Antibody variants against a ribonuclease P protein

The site posed a mixed chemical problem: nonpolar side chains lay among lysines, arginines and glutamines, so a binder had to cover hydrophobic surface while accommodating charged and polar neighbours. The target was the ribonuclease P protein component from sulfur-oxidizing symbionts, and the binder was an antibody Fv. All structures and binding outcomes described here were predicted computationally, and none was measured.

Target sequence: MIIKPFRRTQRLLTAADYQRVFKKPLRSVDSSFMVLARKNSGGCARLGLAIAKKQLKRAVDRNRVKRVIRESFRQQAELLQGYDFVVLARRDTQQHNNDKLTASLERHWRKLTQPASNQPDKTNTDHQRS

Starting design: VH: QLQLQESGPGLVKPSETLTLTCTVSGGSLSSDNYVWVWIRQPPGKGLEWIGHILYGFFDGYNPSLKSRVTVSVDTSKNQFSLKLNSVAATDTALYYCARIPLSELGNGSYIWGQGTLVTVSS VL: QSALTQPASVSGSPGQSITISCTGTSSDVGLLDLVSWYQQHPGKAPELMIYKVSKRPSGVSDRFSGSKSGNTASLTISGLQAEDEADYYCSSVPKLFILVFGGGTKLTVL

Predicted structure:
């Protein structure tokens, strides 16, 4: 697989860039991440990270998690066109291995970019089948 | 309807630790689309942001208070708390808890608690 | 330390226009369009008057307007009325997850 670059034009750079995504985003959440997405003007996909030192105290853990996110995004960037993303890490993410983190991100990318489809409608008729 | 209620001591001695609790009803602290906030206002002075938390994801603190302040969450009681260490007279203030949607953080409308006055005095 | 500087007080007569300034740095005012203004009457919680520098939420009078030039944001109140007497605060987000309020300005209507 060809390594795709992660260029400055693919980054959310300012607080305003992040705030635009936070305003009415599409959201996907699991035990590893919350991923927020917002349509952009049809340009390239852009990525912002929100990984605070108090969440992941060890620098090696922060760097590993950031690398996994950026690599996953980079490999998918063409399929992710038209969207800006913010990825927030959960406190327990440092305990998850790279395969789990990658699988989580791939589920989030797919869920957030589905055409015409969004979240499955929930029914309140059967609490025990799911 | 969402309601926020601050509770804690009205009087604290210098050098002690101030602990305030905000009880939330009509909403959940574990919701991932709301940020829970502490803001204070010293008598006759302006608003000062203390800190905030999106449960499970991030917290942030005013740099001038960061060494002394902690915000924590007890999801079983639907409460979030402020702990401020080593208080001084300058920590006397009306303390508010508040909620703001993540989408409006820092640039939107808060839902405020009633406020609780804390006096730091010998 | 990133602080937003406001005048401590301003005053005006009914019918006049007044402007309250909020000066910061390029990182909290100059390069961002995330300045907000809040009005606080005595004994009440603050209320949002202006967001994103110049936008008014629903229900806020068009006598209130906001603007920015360089590192200074401004709140302008035209047609000053007695009920405009209050404290006014600017606010900004200089870094992701860091919030700053200005020191506040007491507006007196003479």
């Amino acid at each position: 697989m060809i390594i795709k670059p992660f260029r400055r034009t693919q980054r959310l750079l300012t607080a305003a860039d992040y705030q635009r995504v936070f305003k009415k985003p599409l959201r996907s959440v699991d035990s590893s991440f919350m991923v927020l997405a917002r349509k952009n003007s049809g340009g390239c996909a852009r990525l912002g990270l929100a990984i605070a030192k108090k969440q992941l105290k060890r620098a090696v853990d922060r760097n590993r998690v950031k690398r996994v996110i950026r690599e996953s995004f980079r490999q998918q960037a063409e399929l992710l066109q038209g969207y800006d993303f913010v990825v927030l890490a959960r406190r327990d993410t440092q305990q998850h291995n790279n395969d789990k983190l990658t699988a989580s991100l791939e589920r989030h990318w797919r869920k957030l970019t589905q055409p015409a489809s969004n979240q499955p409608d929930k029914t309140n008729t059967d609490h025990q089948r799911s | 309807q969402l309601q926020l209620q601050e509770s804690g001591p009205g009087l604290v001695k210098p050098s002690e630790t101030l602990t305030l609790t905000c009880t939330v009803s009509g909403g959940s602290l574990s919701s991932d689309n709301y940020v829970w906030v502490w803001i204070r206002q010293p008598p006759g002075k302006g608003l000062e942001w203390i800190g905030h938390i999106l449960y499970g994801f991030f917290d942030g603190y005013n740099p001038s208070l960061k060494s002394r302040v902690t915000v924590s969450v007890d999801t079983s009681k639907n409460q979030f708390s402020l702990k401020l260490n080593s208080v001084a007279a300058t920590d006397t203030a009306l303390y508010y808890c508040a909620r703001i949607p993540l989408s409006e953080l820092g640039n939107g409308s808060y839902i405020w608690g009633q406020g609780t006055l804390v006096t730091v005095s010998s | 330390q990133s602080a937003l500087t406001q005048p401590a007080s301003v005053s005006g007569s009914p019918g006049q226009s007044i402007t309250i300034s909020c000066t910061g740095t390029s990182s909290d005012v100059g390069l961002l369009d995330l300045v907000s203004w809040y009005q606080q009457h005595p004994g009440k919680a603050p209320e949002l008057m202006i967001y994103k520098v110049s936008k008014r939420p629903s229900g806020v009078s068009d006598r209130f307007s906001g603007s920015k030039s360089g590192n200074t944001a401004s709140l302008t109140i035209s047609g000053l009325q007695a009920e405009d007497e209050a404290d006014y605060y600017c606010s900004s987000v200089p870094k992701l997850f860091i919030l700053v309020f200005g020191g506040g300005t007491k507006l007196t209507v003479l």

Residues are numbered sequentially along each chain, without an antibody numbering scheme, and binder residues are marked heavy or light. Each round made one mutation in the baseline, the best design up to that point.

Round 1 made heavy L54V in CDR-H2, where the leucine only grazed target L88. The mutation was predicted to weaken binding. The variant could not be placed reliably on the target, and so marginal a contact did not explain the loss. Valine, which branches next to the backbone, may have suited the loop's shape less well.

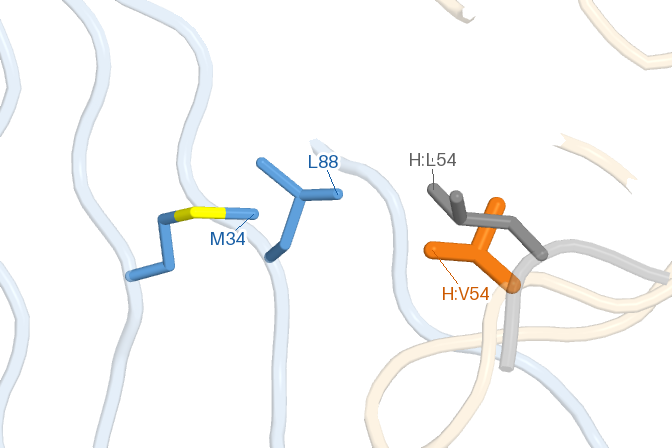
Heavy L54V is shown near target M34 and L88, with the old side chain in gray, the new one in orange and target residues in blue. Dashes in these pictures mark polar contacts in a single prediction; the text counts only contacts that most of the models share.

Round 2 tested light F97R in CDR-L3. The phenylalanine rested against target F22, on a helix, and target A50, on a strand. The variant was a poorer predicted binder. Its binding geometry remained uncertain, but a charged arginine was probably a poor substitute for an aromatic ring on this nonpolar surface.

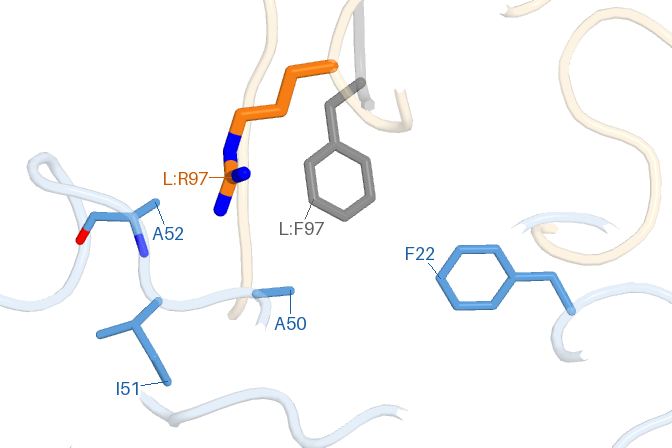
Light F97R is shown with target F22, A50, I51 and A52.

Round 3 introduced heavy F57I in CDR-H2. This phenylalanine lay against target M34, L88 and R90, and its backbone formed a hydrogen bond to target Q55. Predicted binding was weaker, so the starting design remained the baseline. No dependable arrangement of the complex emerged. Because isoleucine is also hydrophobic, the result suggested that the ring's size or flat shape mattered.

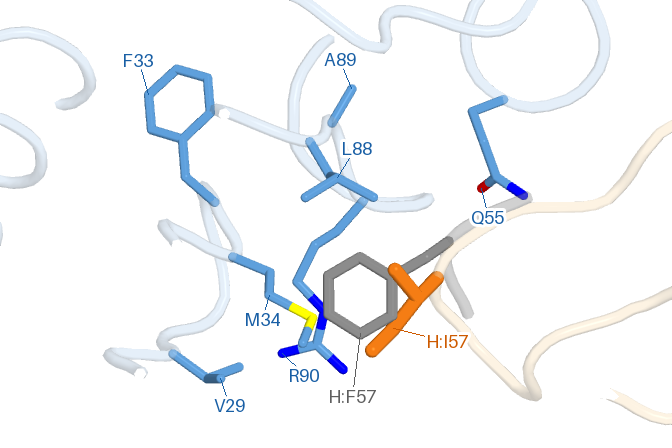
Heavy F57I is shown among target residues including M34, Q55, L88 and R90.

Round 4 made heavy G106L in CDR-H3, at a glycine with no consistent target contact. The variant was predicted to bind far more tightly and became the baseline. The leucine made no lasting contact either, but neighbouring heavy L105 now pressed against target Q19 and F22. The benefit therefore appeared indirect: replacing a flexible glycine may have steadied the loop in a shape that fitted the target helix.

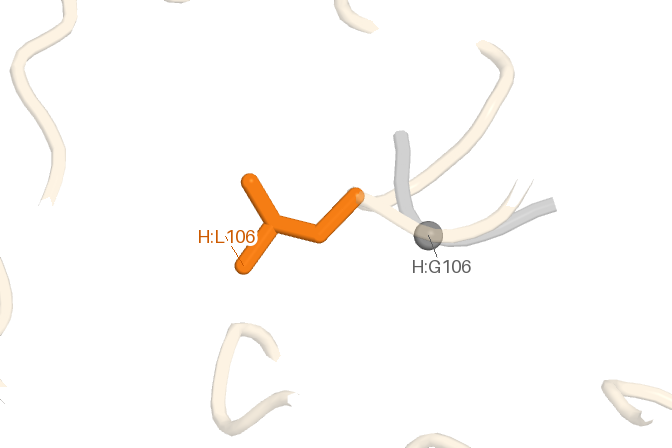
Heavy G106L is shown with the old binder laid onto the new pose and no target residue close enough to be drawn.

Round 5 tested heavy F57V. In the new baseline, the phenylalanine touched target M34, L88, A89 and R90 and kept its backbone hydrogen bond to target Q55. The variant was expected to be a much weaker binder. Its position on the target was unresolved, but valine was probably too short to span the surface that the ring had covered.

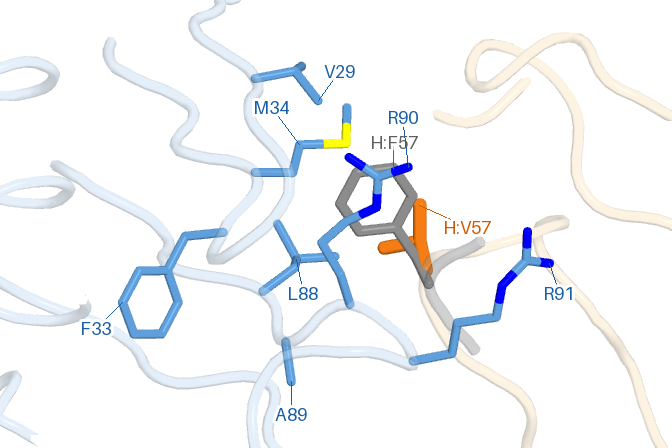
Heavy F57V is shown among target residues including M34, L88, A89 and R90.

Round 6 made heavy F57A, at the same ring lying across target M34, L88, A89 and R90. Predicted binding was far weaker. Alanine touched only target M34, and the binder shifted. Heavy D32 traded its packing against target M34 for target R27, while heavy S103 and light K52 gained hydrogen bonds to target Q19. Hydrogen bonds from heavy N33 to target R27 and from heavy G56 to target R91 disappeared. The ring thus seemed to help position the binder as well as cover nonpolar surface.

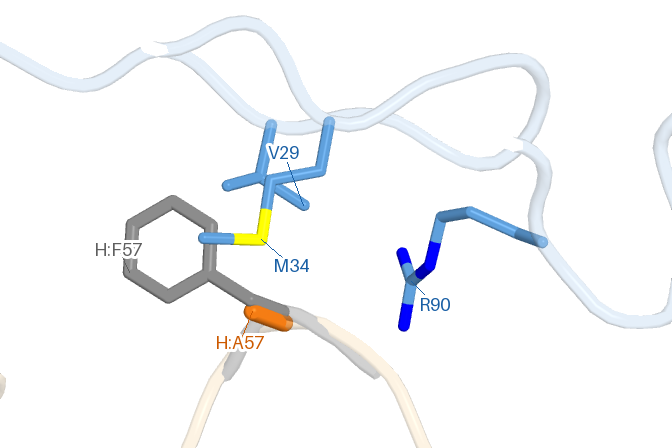
Heavy F57A is shown with target V29, M34 and R90, with the old binder laid onto the new pose.

Round 7 introduced light L96P in CDR-L3, where the leucine leaned on target Y18. The mutation was predicted to strengthen binding greatly and was carried forward alongside heavy G106L. Proline touched target T14 as well as Y18, and the binder settled into a different position. Heavy I53 and the heavy G56 backbone now engaged target Q55, while heavy F57 exchanged its bond to that residue for a backbone-to-backbone hydrogen bond with target A52. Heavy N33 lost its bond to target R27, and light L34 left target Q19. Proline's constrained ring may have shaped CDR-L3 in a way that improved the fit of both chains.

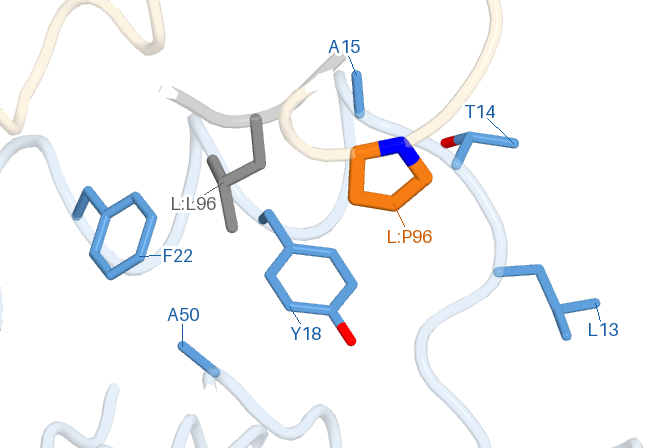
Light L96P is shown among target residues including T14, A15, Y18 and F22.

Round 8 made light P96Y, replacing the proline that sat against target T14 and Y18. The variant was a far poorer predicted binder. Tyrosine retained only target Y18. Heavy N33 and light L34 recovered their earlier contacts, but heavy I53, F57 and F58 lost theirs with target Q55, A52 and A50, respectively. This partial reversal of round 7 suggested that proline's geometry mattered more here than the bulk of leucine or tyrosine.

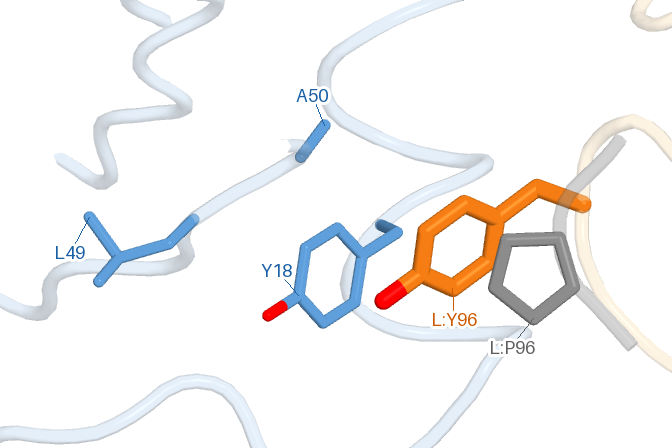
Light P96Y is shown with target Y18, L49 and A50, with the old binder laid onto the new pose.

Round 9 tested heavy E104H in CDR-H3, where the glutamate formed a hydrogen bond to target Q19 through its backbone. The variant was predicted to bind much more weakly. It had no trustworthy placement, and a backbone contact alone did not account for such sensitivity. Removing a negative charge near target K23, or disturbing the loop with a ring, may have contributed.

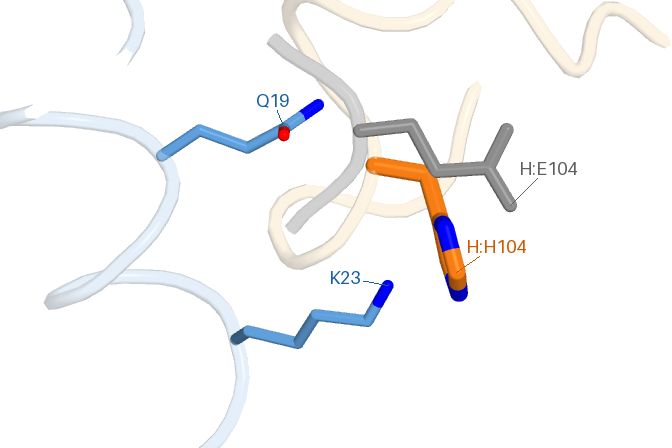
Heavy E104H is shown with target Q19 and K23, with the variant laid onto the earlier design's pose.

Round 10 made light L32N in CDR-L1, at a leucine touching target A16. Predicted binding was essentially unchanged, and the baseline was kept. Asparagine found no stable partner, but contacts appeared between heavy L105 and target Y18, light L34 and target Q19, and light P96 and target A15. Either the leucine contributed little or these adjustments offset its loss.

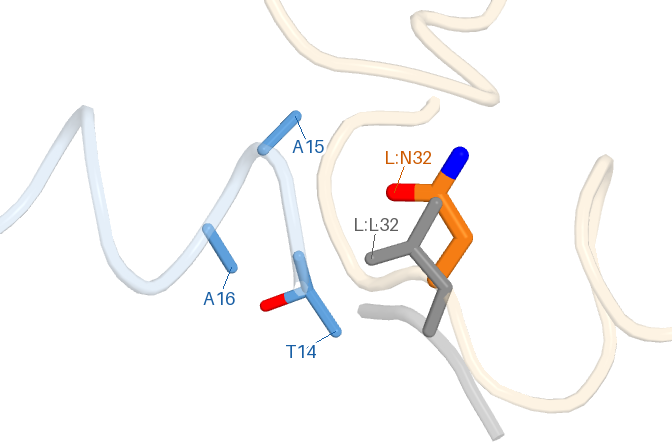
Light L32N is shown with target T14, A15 and A16.

Round 11 introduced heavy E104D, shortening the acidic residue whose backbone bonded to target Q19. The variant was expected to bind about as well as the baseline and was not adopted. Aspartate formed a salt bridge with target K23. Heavy L106 took over contacts with target A15 and Q19 from heavy L105, which also lost target F22, and heavy D59 came against target Q55. These gains and losses apparently balanced. Together with the histidine result, this suggested a preference for an acid of either length.

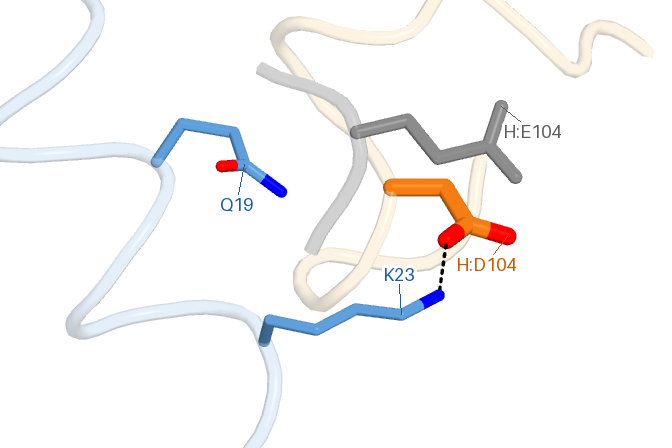
Heavy E104D is shown with target Q19 and K23.

Round 12 made heavy F57S. The phenylalanine covered target M34, L88 and R90, and its backbone paired with that of target A52. The mutation was predicted to weaken binding sharply. Serine instead formed a hydrogen bond to the backbone of target A89. Other polar contacts appeared, including a salt bridge from heavy D32 to target R90, while heavy D59, T70 and E104 lost contacts with target K53, K54 and Q19, respectively. The new polar interactions seemed unable to replace the broad aromatic face, which isoleucine, valine and alanine had also lacked.

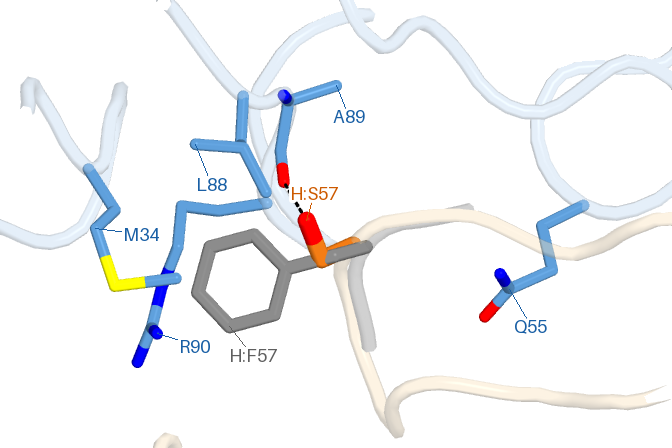
Heavy F57S is shown with target M34, Q55, L88, A89 and R90.

Round 13 tested heavy F58Y in CDR-H2. The phenylalanine nestled against target A50 and L88, with a backbone hydrogen bond to target Q55. The variant was a poorer predicted binder. Tyrosine touched target A50 and A52 but no longer L88, and the contacts that heavy I53, G56 and F57 had gained in round 7 were lost, although heavy N33, light L34 and light P96 made new ones. The added hydroxyl may have fitted poorly on this nonpolar patch and displaced the loop.

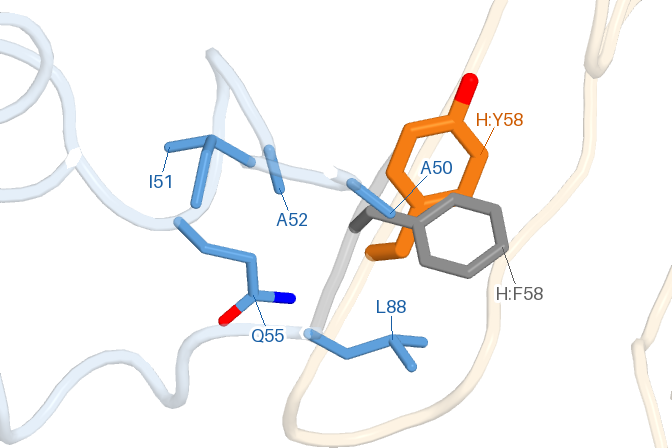
Heavy F58Y is shown with target A50, I51, A52, Q55 and L88.

Round 14 made heavy L106F, at a leucine that had no persistent contact with the target. Predicted binding was stronger, and the variant became the baseline. Phenylalanine reached target A15, Q19 and F22 along one face of the helix. Heavy L105 gave up target A15 and Q19, light K52 replaced heavy E104 as a hydrogen-bond partner of target Q19, and light P96 gained target A15. The ring probably preserved leucine's advantage over glycine while adding direct packing.

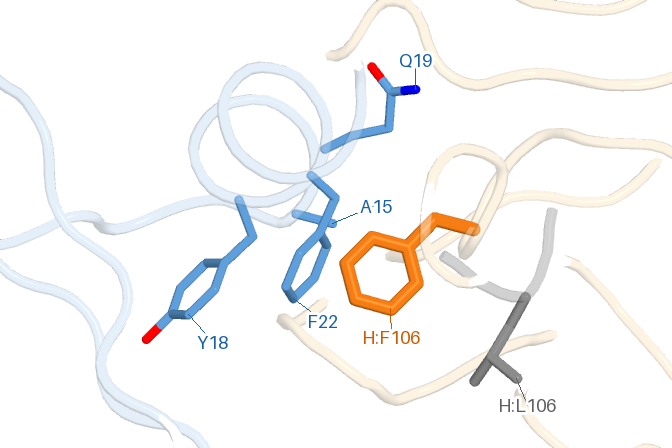
Heavy L106F is shown with target A15, Y18, Q19 and F22.

The best design overall differed from the start by heavy G106F, reached through leucine, and light L96P. It was predicted to bind far more tightly than the starting design, and its interface was modelled with confidence.

Final design: VH: QLQLQESGPGLVKPSETLTLTCTVSGGSLSSDNYVWVWIRQPPGKGLEWIGHILYGFFDGYNPSLKSRVTVSVDTSKNQFSLKLNSVAATDTALYYCARIPLSELFNGSYIWGQGTLVTVSS VL: QSALTQPASVSGSPGQSITISCTGTSSDVGLLDLVSWYQQHPGKAPELMIYKVSKRPSGVSDRFSGSKSGNTASLTISGLQAEDEADYYCSSVPKPFILVFGGGTKLTVL

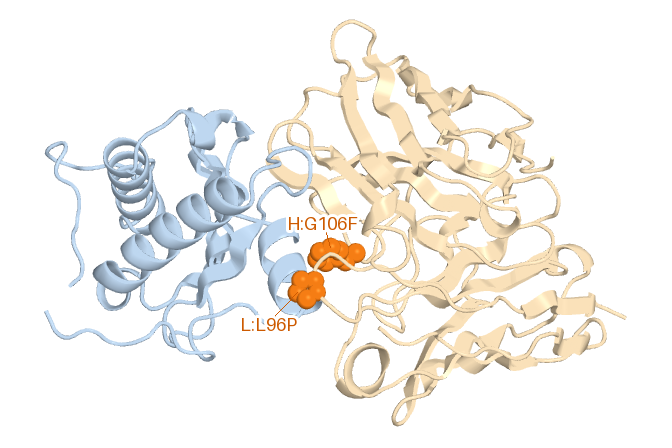
The whole final complex is shown with the target in pale blue, the binder in pale orange and the side chains that differ from the start as orange spheres.

Taken together, the predictions favored a binder that covered two largely nonpolar areas with aromatic rings. On the strands around target M34, A50 and L88, they favored phenylalanine at heavy 57 and 58, with leucine nearby at heavy 54. On the helix bearing target A15, Y18, Q19 and F22, they favored phenylalanine at heavy 106 and light 97, and proline at light 96. Either acid suited heavy 104, near target K23, and light 32 accepted leucine or asparagine. Heavy D32 paired with target R27 and heavy D59 with the backbone of target K53 to Q55, although neither aspartate was varied. The predictions argued against smaller, nonaromatic residues at heavy 57, an added hydroxyl at heavy 58, valine at heavy 54, histidine at heavy 104, glycine at heavy 106, bulky replacements for proline at light 96, and arginine at light 97.